Side-chain swaps in an antibody Fv against a Leucobacter insecticola toxin

The target is a toxin from Leucobacter insecticola, or possibly one domain of it. The binder is an antibody Fv with a heavy chain (HC) and a light chain (LC), each numbered sequentially. All structures and binding outcomes here are computational estimates, and none has been measured.

Target sequence: MSPELHPSARKHYRRDRLDDEAVRYAATHIFNSRPLDDEDDPRRWLMVGSDPAGRLLELVMLIFDDGYEIIIHAMKARPQFIEEL

Starting design: VH: EVQLQESGPSLVKPSQTLSLTCSVTGDSVTSGNWSWIRKFPGNKLEYMGYINYNGKIYYHPSLKSRISITRDTSKNQYYLQLNSVTTEDTATYYCASTRMAVWGAGTTVTVSS VL: DIVLTQSPATLSVTPGDSVSLSCRASQSVEFFFHWYQQKSHESPRLLIKYASMRASGIPSRFSGSGSGTDFTLSINSVETEDFGMYFCQQGHRKPQTFGGGTKLEIK

The predicted pose of the binder on its target:
């Protein structure tokens, strides 16, 4: 099941020419990730994935112990975060 | 569609044990998180505790000496047991699915002599 | 325990009015904050999860906003079916706690 989208994830859509489809696709095509906090249910994750057009997107997701996932941030990936991953 | 239904006695005497059953359809009690909540006279809601998909439990600290939440996966049911009740335990008791997305109809329990 | 204070306690309106219900937390709950509706003789219904996500099946006239300690439930153009009790709830810190409720009633 694909992650849910929190409305806060849409704040950069106009600037970065994103839509829900691109962000959901990237969330299922992740190739780098790291935790952003020490919490464990839910834990906040920084992730980099690709959209259908091949753009790299930076996502922040909450992942719960039971596998429930919420995307709370999405934008074009910043170069420094790609290098950190 | 997930549905939950509470069942059990409507009247319990002080010092006895209150036992309630939540019957779940449309989802498995081995998936997600299954809660008990009660609503006191005067509209005060109290989160009582849960049993998780992997069998881990959480109890509200004020209840931990008296409460037990268990499940029977073969019946797709989970249970509330509250020992040594007093009149202050008079409330409507609800069971609820993961993240309290769906609530049961509620069952009113009166603790009285 | 995190105390949630809802205001006003009662809100009397005419159908068609737009209203806002307030809930204040005694300490930050980030966005782990939810709204429920309970009509007479019904169980609570989840309206808004994580401050601003509408739950499944909830009409678009309901919206939520806020983060941290101050949260608002907005109902745009109240319908007759909307009258009843509204509760806020935080899930950031255990024990999870609820507000005392706001009664939305017909004027």
């Amino acid at each position: 099941m694909s992650p849910e989208l929190h409305p806060s994830a849409r704040k950069h859509y106009r600037r970065d020419r994103l839509d829900d489809e691109a962000v959901r696709y990237a969330a299922t095509h992740i190739f780098n990730s790291r935790p952003l906090d020490d919490e464990d249910d839910p834990r906040r994750w920084l992730m980099v994935g690709s959209d259908p057009a091949g753009r790299l997107l930076e996502l922040v997701m909450l992942i719960f112990d039971d596998g429930y996932e919420i995307i709370i941030h999405a934008m074009k990936a910043r170069p420094q975060f790609i290098e950190e991953l | 569609e997930v549905q939950l239904q509470e069942s059990g006695p409507s009247l319990v005497k002080p010092s006895q044990t209150l036992s309630l059953t939540c019957s779940v359809t449309g989802d498995s009690v081995t998936s997600g998180n299954w809660s008990w909540i009660r609503k006191f006279p005067g509209n005060k809601l109290e989160y009582m505790g849960y049993i998780n998909y992997n069998g881990k439990i959480y109890y509200h600290p004020s209840l931990k000496s008296r409460i037990s939440i268990t499940r029977d996966t073969s019946k797709n049911q989970y249970y509330l047991q509250l020992n040594s009740v007093t009149t202050e335990d008079t409330a409507t008791y609800y069971c609820a699915s993961t993240r309290m997305a769906v609530w049961g109809a509620g069952t009113t329990v009166t603790v009285s002599s | 325990d995190i105390v949630l204070t809802q205001s006003p306690a009662t809100l009397s309106v005419t159908p068609g009015d737009s209203v806002s219900l307030s809930c204040r937390a005694s300490q930050s709950v980030e966005f782990f904050f939810h709204w429920y509706q309970q009509k007479s003789h019904e169980s609570p219904r989840l309206l808004i999860k994580y401050a601003s996500m509408r739950a499944s099946g909830i009409p678009s006239r309901f919206s939520g906003s806020g983060s941290g300690t101050d949260f608002t439930l907005s109902i745009n153009s109240v319908e007759t079916e909307d009258f009843g009790m509204y509760f806020c709830q935080q899930g950031h810190r255990k024990p999870q706690t609820f507000g005392g409720g706001t009664k939305l009633e017909i004027k």

At the start, HC Y53 lies against target D65 and D66 and hydrogen-bonds to the D65 backbone, while HC R99 forms a salt bridge with D66 and rests on Y68. LC F31, F32 and Y50 cover a nonpolar patch made of target P42, L62, F64, I70 and I72. LC E30 pairs with target R44, and LC K49 pairs with E4 and hydrogen-bonds to Y68. Near the target's N-terminus, LC Y50 and S52 hydrogen-bond to H6, and LC M53 touches E4, H6 and P7.

1. Is tighter or looser binding predicted after HC R99Y/LC S52V? Result: Far looser. No reliable pose emerges, so the new contacts are unknown. Tyrosine lacks the charge that HC R99 offers target D66, and valine lacks the hydroxyl that LC S52 offers H6. Either loss could matter. The starting design stays.

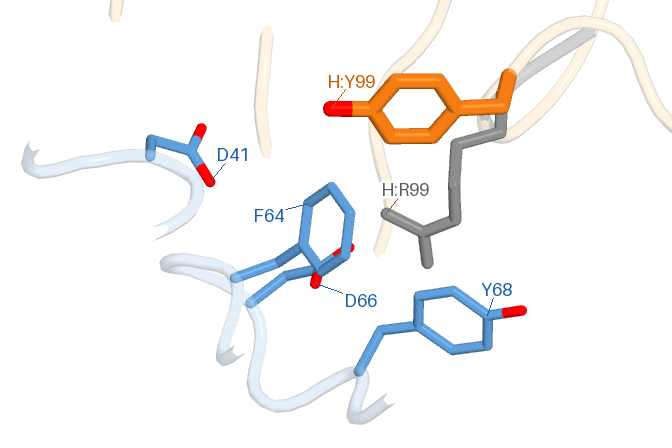
HC R99Y, laid onto the starting pose near target D41, F64, D66 and Y68, with the old side chain gray, the new one orange and target residues blue. Only one of the repeated predictions is pictured each time, with dashes for its possible hydrogen bonds; some don't hold up in repeat predictions, and the text doesn't count them.

2. Suppose HC N33R/Y53I is present. Is the Fv predicted to become a poorer binder? Result: No, a better one. In CDR-H1, N33 has no steady contact, whereas arginine reaches target D41 and forms a salt bridge. In CDR-H2, isoleucine gives up the tyrosine's hydrogen bond but still lies against D65 and D66. HC N52 gains a hydrogen bond to D65 and HC R99 meets F64, while the LC loses touch with P42 and P7. The new charge pair is a plausible cause, though the swaps are not separated. This becomes the best design so far.

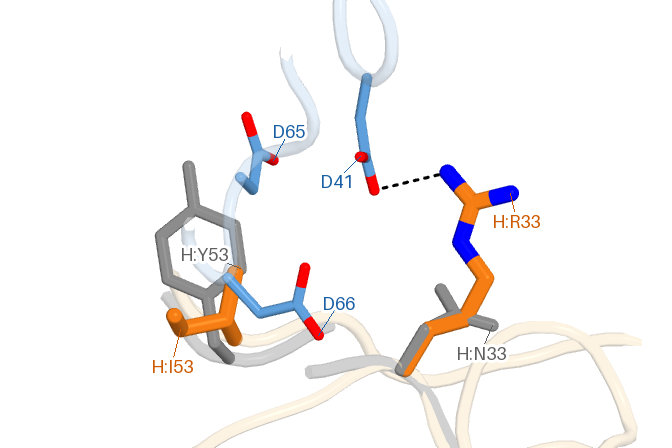
HC N33R/Y53I beside target D41, D65 and D66, with the old binder laid onto the new pose.

3. Is modelled binding worse or better with HC I53P/R99M? Result: Worse. Proline touches target D66 but no longer D65. Methionine, in CDR-H3, keeps none of the arginine's contacts with F64, D66 and Y68, and LC K49 loses its hydrogen bond to Y68. HC R33 picks up salt bridges to D65 and D66, apparently without making up the loss. Design 2 stays.

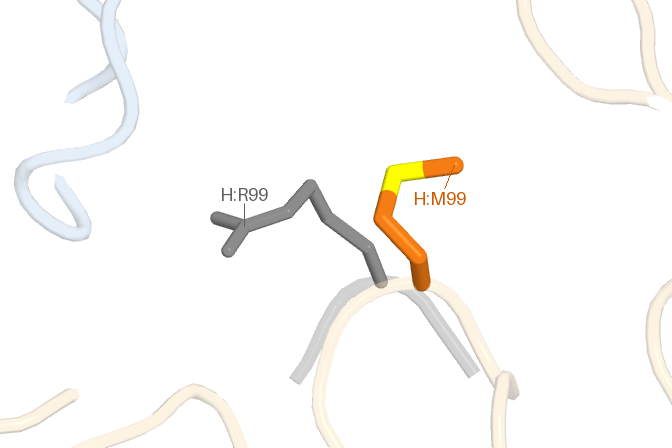
HC R99M, with the old binder laid onto the new pose and no target residue near enough to draw.

4. Tighter or looser predicted binding after HC I53V/R99Y? Result: Looser than design 2. The shorter valine keeps target D65 but loses D66. Tyrosine still lies against F64 and Y68, yet offers D66 a neutral hydrogen bond in place of a salt bridge. This suggests that packing at HC 99 is not enough, although valine may share the blame. Both swaps are dropped.

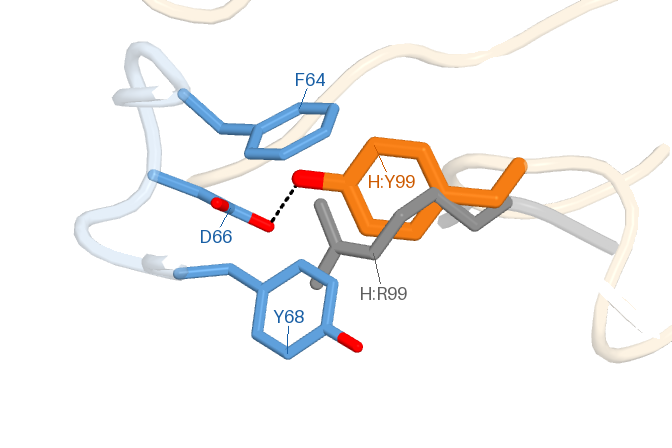
HC R99Y with target F64, D66 and Y68.

5. Suppose the Fv carries HC I53W/LC Y50D. Is it expected to bind more poorly? Result: No, about as well as before. Tryptophan touches target D66 and hydrogen-bonds to the D65 backbone. In CDR-L2, aspartate keeps the backbone hydrogen bond to H6 and trades packing on I70 for packing and a hydrogen bond at Y68, which loses its bond to LC K49. HC R33 and N52 also gain contacts around D65. Gains and losses may cancel, and design 2 stays.

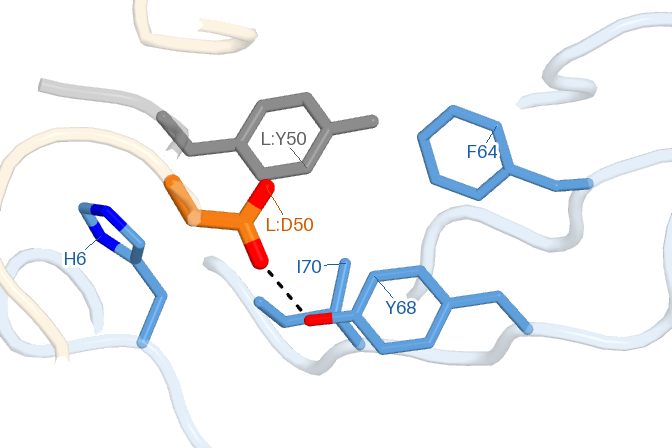
LC Y50D among target H6, F64, Y68 and I70.

6. Is computed binding worse or better with HC R33H/LC F31L? Result: Neither; it is essentially unchanged. Histidine replaces the salt bridge to target D41 with a hydrogen bond. In CDR-L1, the smaller leucine keeps I72 but no longer reaches H6. LC F32 regains P42, and HC N52 loses its bond to D65. A neutral partner for D41 seems tolerable in this combination. Design 2 stays.

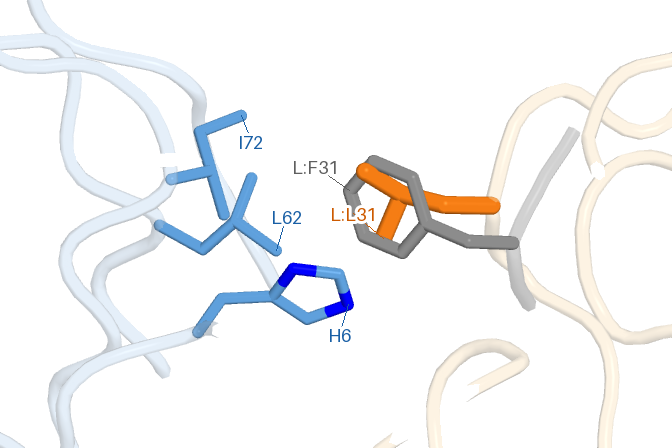
LC F31L near target H6, L62 and I72.

7. Do the predictions give tighter or looser binding after HC N54R/LC F31L? Result: Tighter. In CDR-H2, N54 only grazes target D65, while the longer, positive arginine forms a salt bridge with it. HC N52 loses its own bond to D65. Leucine again holds I72 and lets go of H6. Since F31L also appears in design 6 without a gain, arginine is the likelier contributor, though neither swap is tried alone. This is now the best design so far.

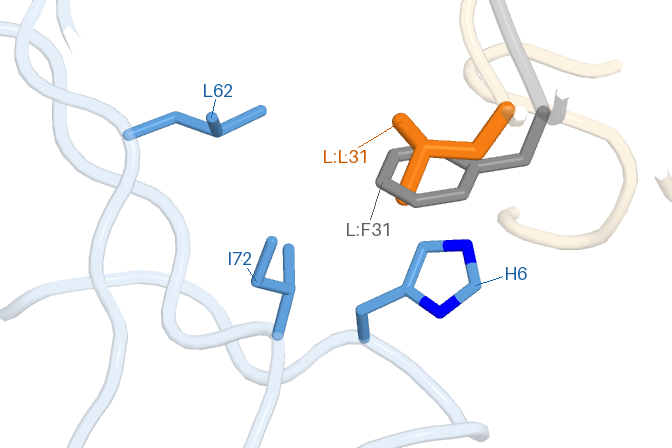
LC F31L, here accompanying HC N54R, with target H6, L62 and I72.

8. Suppose LC L31R/S52G is introduced. Is a poorer binder predicted? Result: Yes, a far poorer one, with no dependable pose. Arginine puts a charge where leucine meets the nonpolar target I72. Glycine removes a serine that only brushes H6 and P7, and may make CDR-L2 more flexible. Both are possible explanations, with no new contacts to check them against. Design 7 stays.

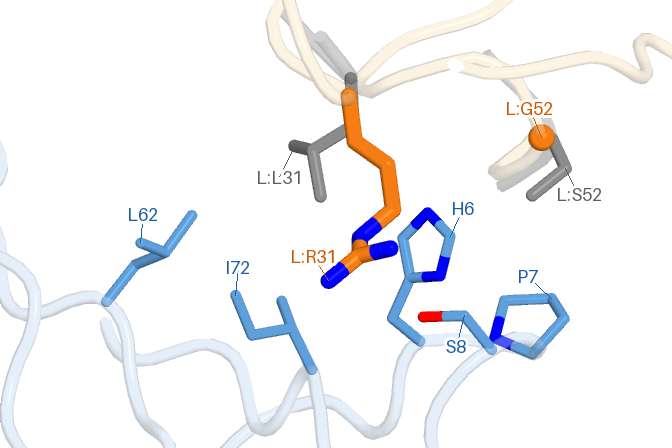
LC L31R/S52G near target H6, P7, S8, L62 and I72.

9. Is binding expected to be worse or better with LC L31I/Y50R? Result: Far worse. The complex cannot be modelled with confidence. Y50 lays its ring against target F64 and I70, a surface that may suit a long, positive side chain poorly. Design 5 tolerates aspartate here, so losing the ring is probably not the whole explanation. Isoleucine's different branching could also spoil the fit against I72. Design 7 stays.

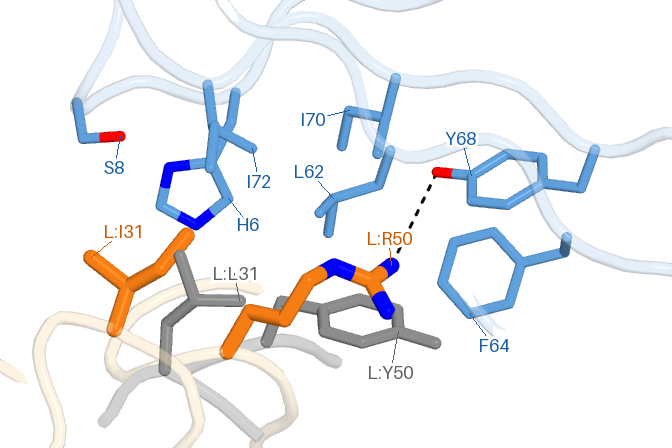
LC L31I/Y50R with target H6, S8, L62, F64, Y68, I70 and I72.

10. Tighter or looser modelled binding after HC T98S/LC K49Y? Result: Looser. Serine gains a hydrogen bond to target D66, which threonine scarcely reaches. At the framework position LC 49, tyrosine touches and hydrogen-bonds to E4, but the lysine's salt bridge and its bond to Y68 are gone. LC Y50 also slips off F64. These losses seem to outweigh new hydrogen bonds from HC R33 and N52. Design 7 stays.

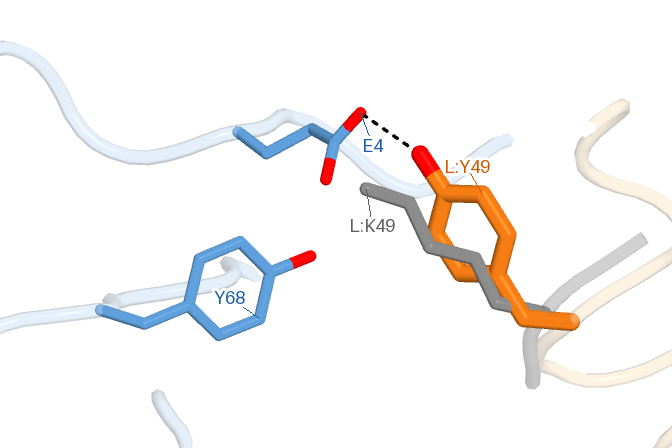
LC K49Y beside target E4 and Y68.

11. Suppose HC R99Q/LC F32M is present. Does the Fv become a poorer binder in the model? Result: Yes, a far poorer one. Glutamine keeps the packing on target F64 and Y68 but cannot form the salt bridge with D66. Methionine, in CDR-L1, keeps L62 and loses P42, and LC L31 comes away from I72. HC R33 and N52 gain hydrogen bonds, but the missing charge and thinner nonpolar cover probably count for more. Design 7 stays.

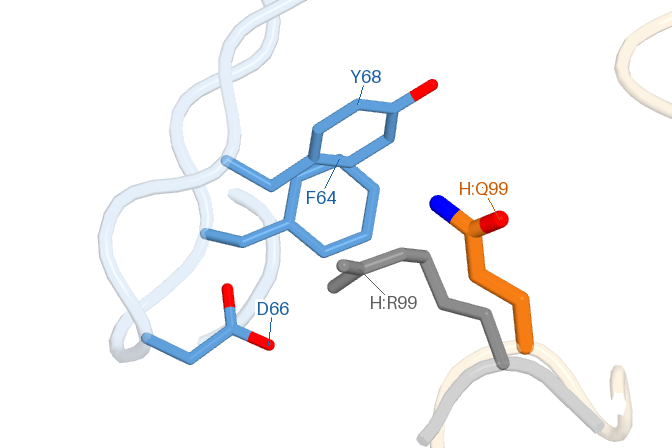
HC R99Q with target F64, D66 and Y68.

12. Is predicted binding worse or better with HC T98V/R99K? Result: Far worse. Valine gives up the threonine's faint contact with target D66. Lysine preserves the D66 salt bridge and the packing on Y68, but misses F64. HC R33 also trades its salt bridge with D41 for a backbone hydrogen bond. Charge alone may not suffice at HC 99, where arginine's broad, flat tip could fit better, though valine may contribute too. Design 7 stays.

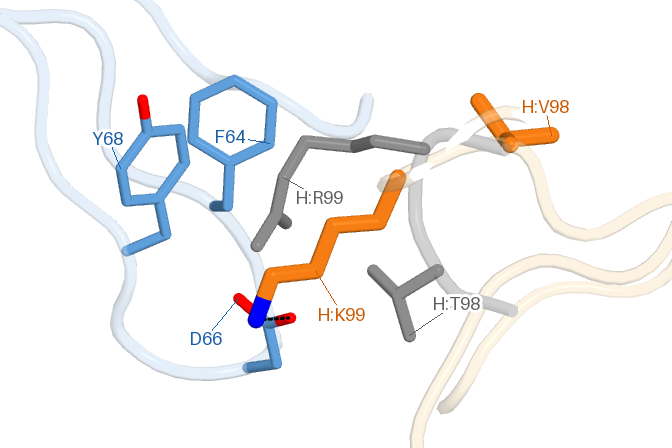
HC T98V/R99K near target F64, D66 and Y68.

13. Is tighter or looser binding computed after LC H92K/Q96E? Result: Tighter. Both positions lie in CDR-L3, and neither has a steady contact with the target before or after, so the contacts do not explain the gain. An indirect effect on loop shape is possible. This becomes the best design so far.

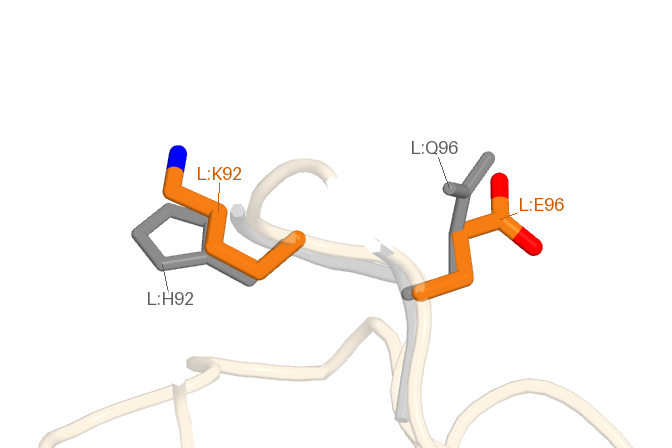
LC H92K/Q96E, with no target residue within drawing range.

14. Suppose HC G32V/LC A55V is added. Is a poorer binder expected? Result: Yes, a poorer one. In CDR-H1, valine brings a side chain against target D65 and D66 where glycine has no steady contact, and HC I53 loses D66. A nonpolar branch may crowd this acidic loop. LC 55, in CDR-L2, stays clear of the target either way, though an indirect effect cannot be excluded. Design 13 stays.

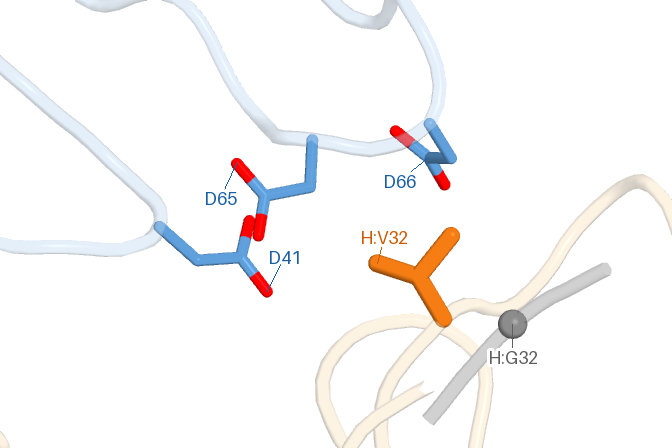
HC G32V near target D41, D65 and D66.

15. Is modelled binding worse or better with HC R54Y/LC F32M? Result: Neither; about the same. Tyrosine rests on target D65 in place of the salt bridge, and methionine keeps P42 but loses L62. HC R33 adds packing on D41, while HC I53 loses D66 and LC E30 loses its bridge to R44. The contacts do not show why these losses cost so little. The tolerance of F32M here points toward R99Q as the main problem in design 11. Design 13 stays.

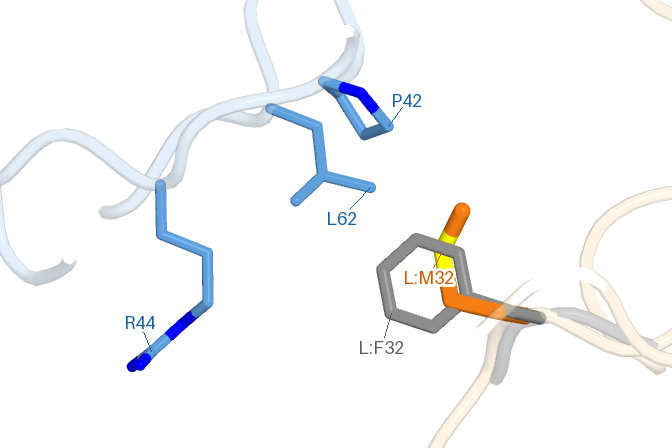
LC F32M with target P42, R44 and L62.

Design 13 is the best overall. It carries HC N33R/Y53I/N54R and LC F31L/H92K/Q96E, has a confidently modelled interface, and is predicted to bind far better than the starting design.

Final design: VH: EVQLQESGPSLVKPSQTLSLTCSVTGDSVTSGRWSWIRKFPGNKLEYMGYINIRGKIYYHPSLKSRISITRDTSKNQYYLQLNSVTTEDTATYYCASTRMAVWGAGTTVTVSS VL: DIVLTQSPATLSVTPGDSVSLSCRASQSVELFFHWYQQKSHESPRLLIKYASMRASGIPSRFSGSGSGTDFTLSINSVETEDFGMYFCQQGKRKPETFGGGTKLEIK

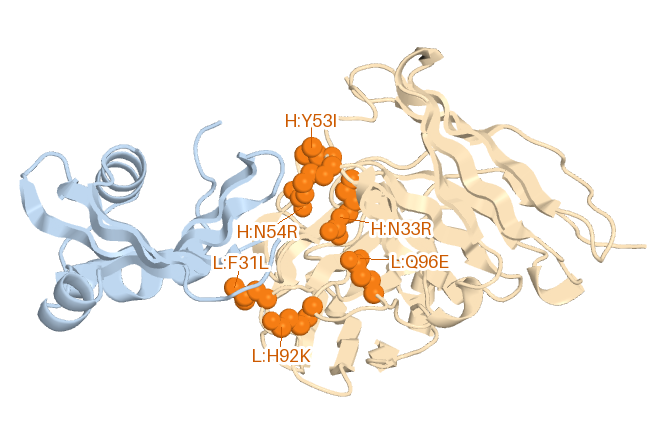
The whole final complex, with the target pale blue, the binder pale orange and side chains that differ from the start as orange spheres.

What does this target want from a binder? The predictions favor positive side chains facing its acidic loops: HC R33 at D41, HC R54 at D65 and HC R99 at D66. HC 99 looks the most demanding, probably because arginine both pairs with D66 and packs on F64 and Y68. Every design replacing it fares worse, though always with a second swap. HC 33 and 54 are more forgiving, accepting histidine and tyrosine respectively in the combinations tried, and HC 53 accommodates isoleucine or a large aromatic.

On the light chain, the predictions favor L31, F32 and Y50 covering the target's nonpolar patch, with K49 pairing with E4 at its edge. E30 pairs with R44, but that bridge appears dispensable in design 15. LC K92 and E96 are favored together for reasons the contacts leave open. With the caution that all swaps come in pairs, the predictions argue against arginine at LC 31 or 50, losing the lysine at LC 49, and added bulk at HC 32.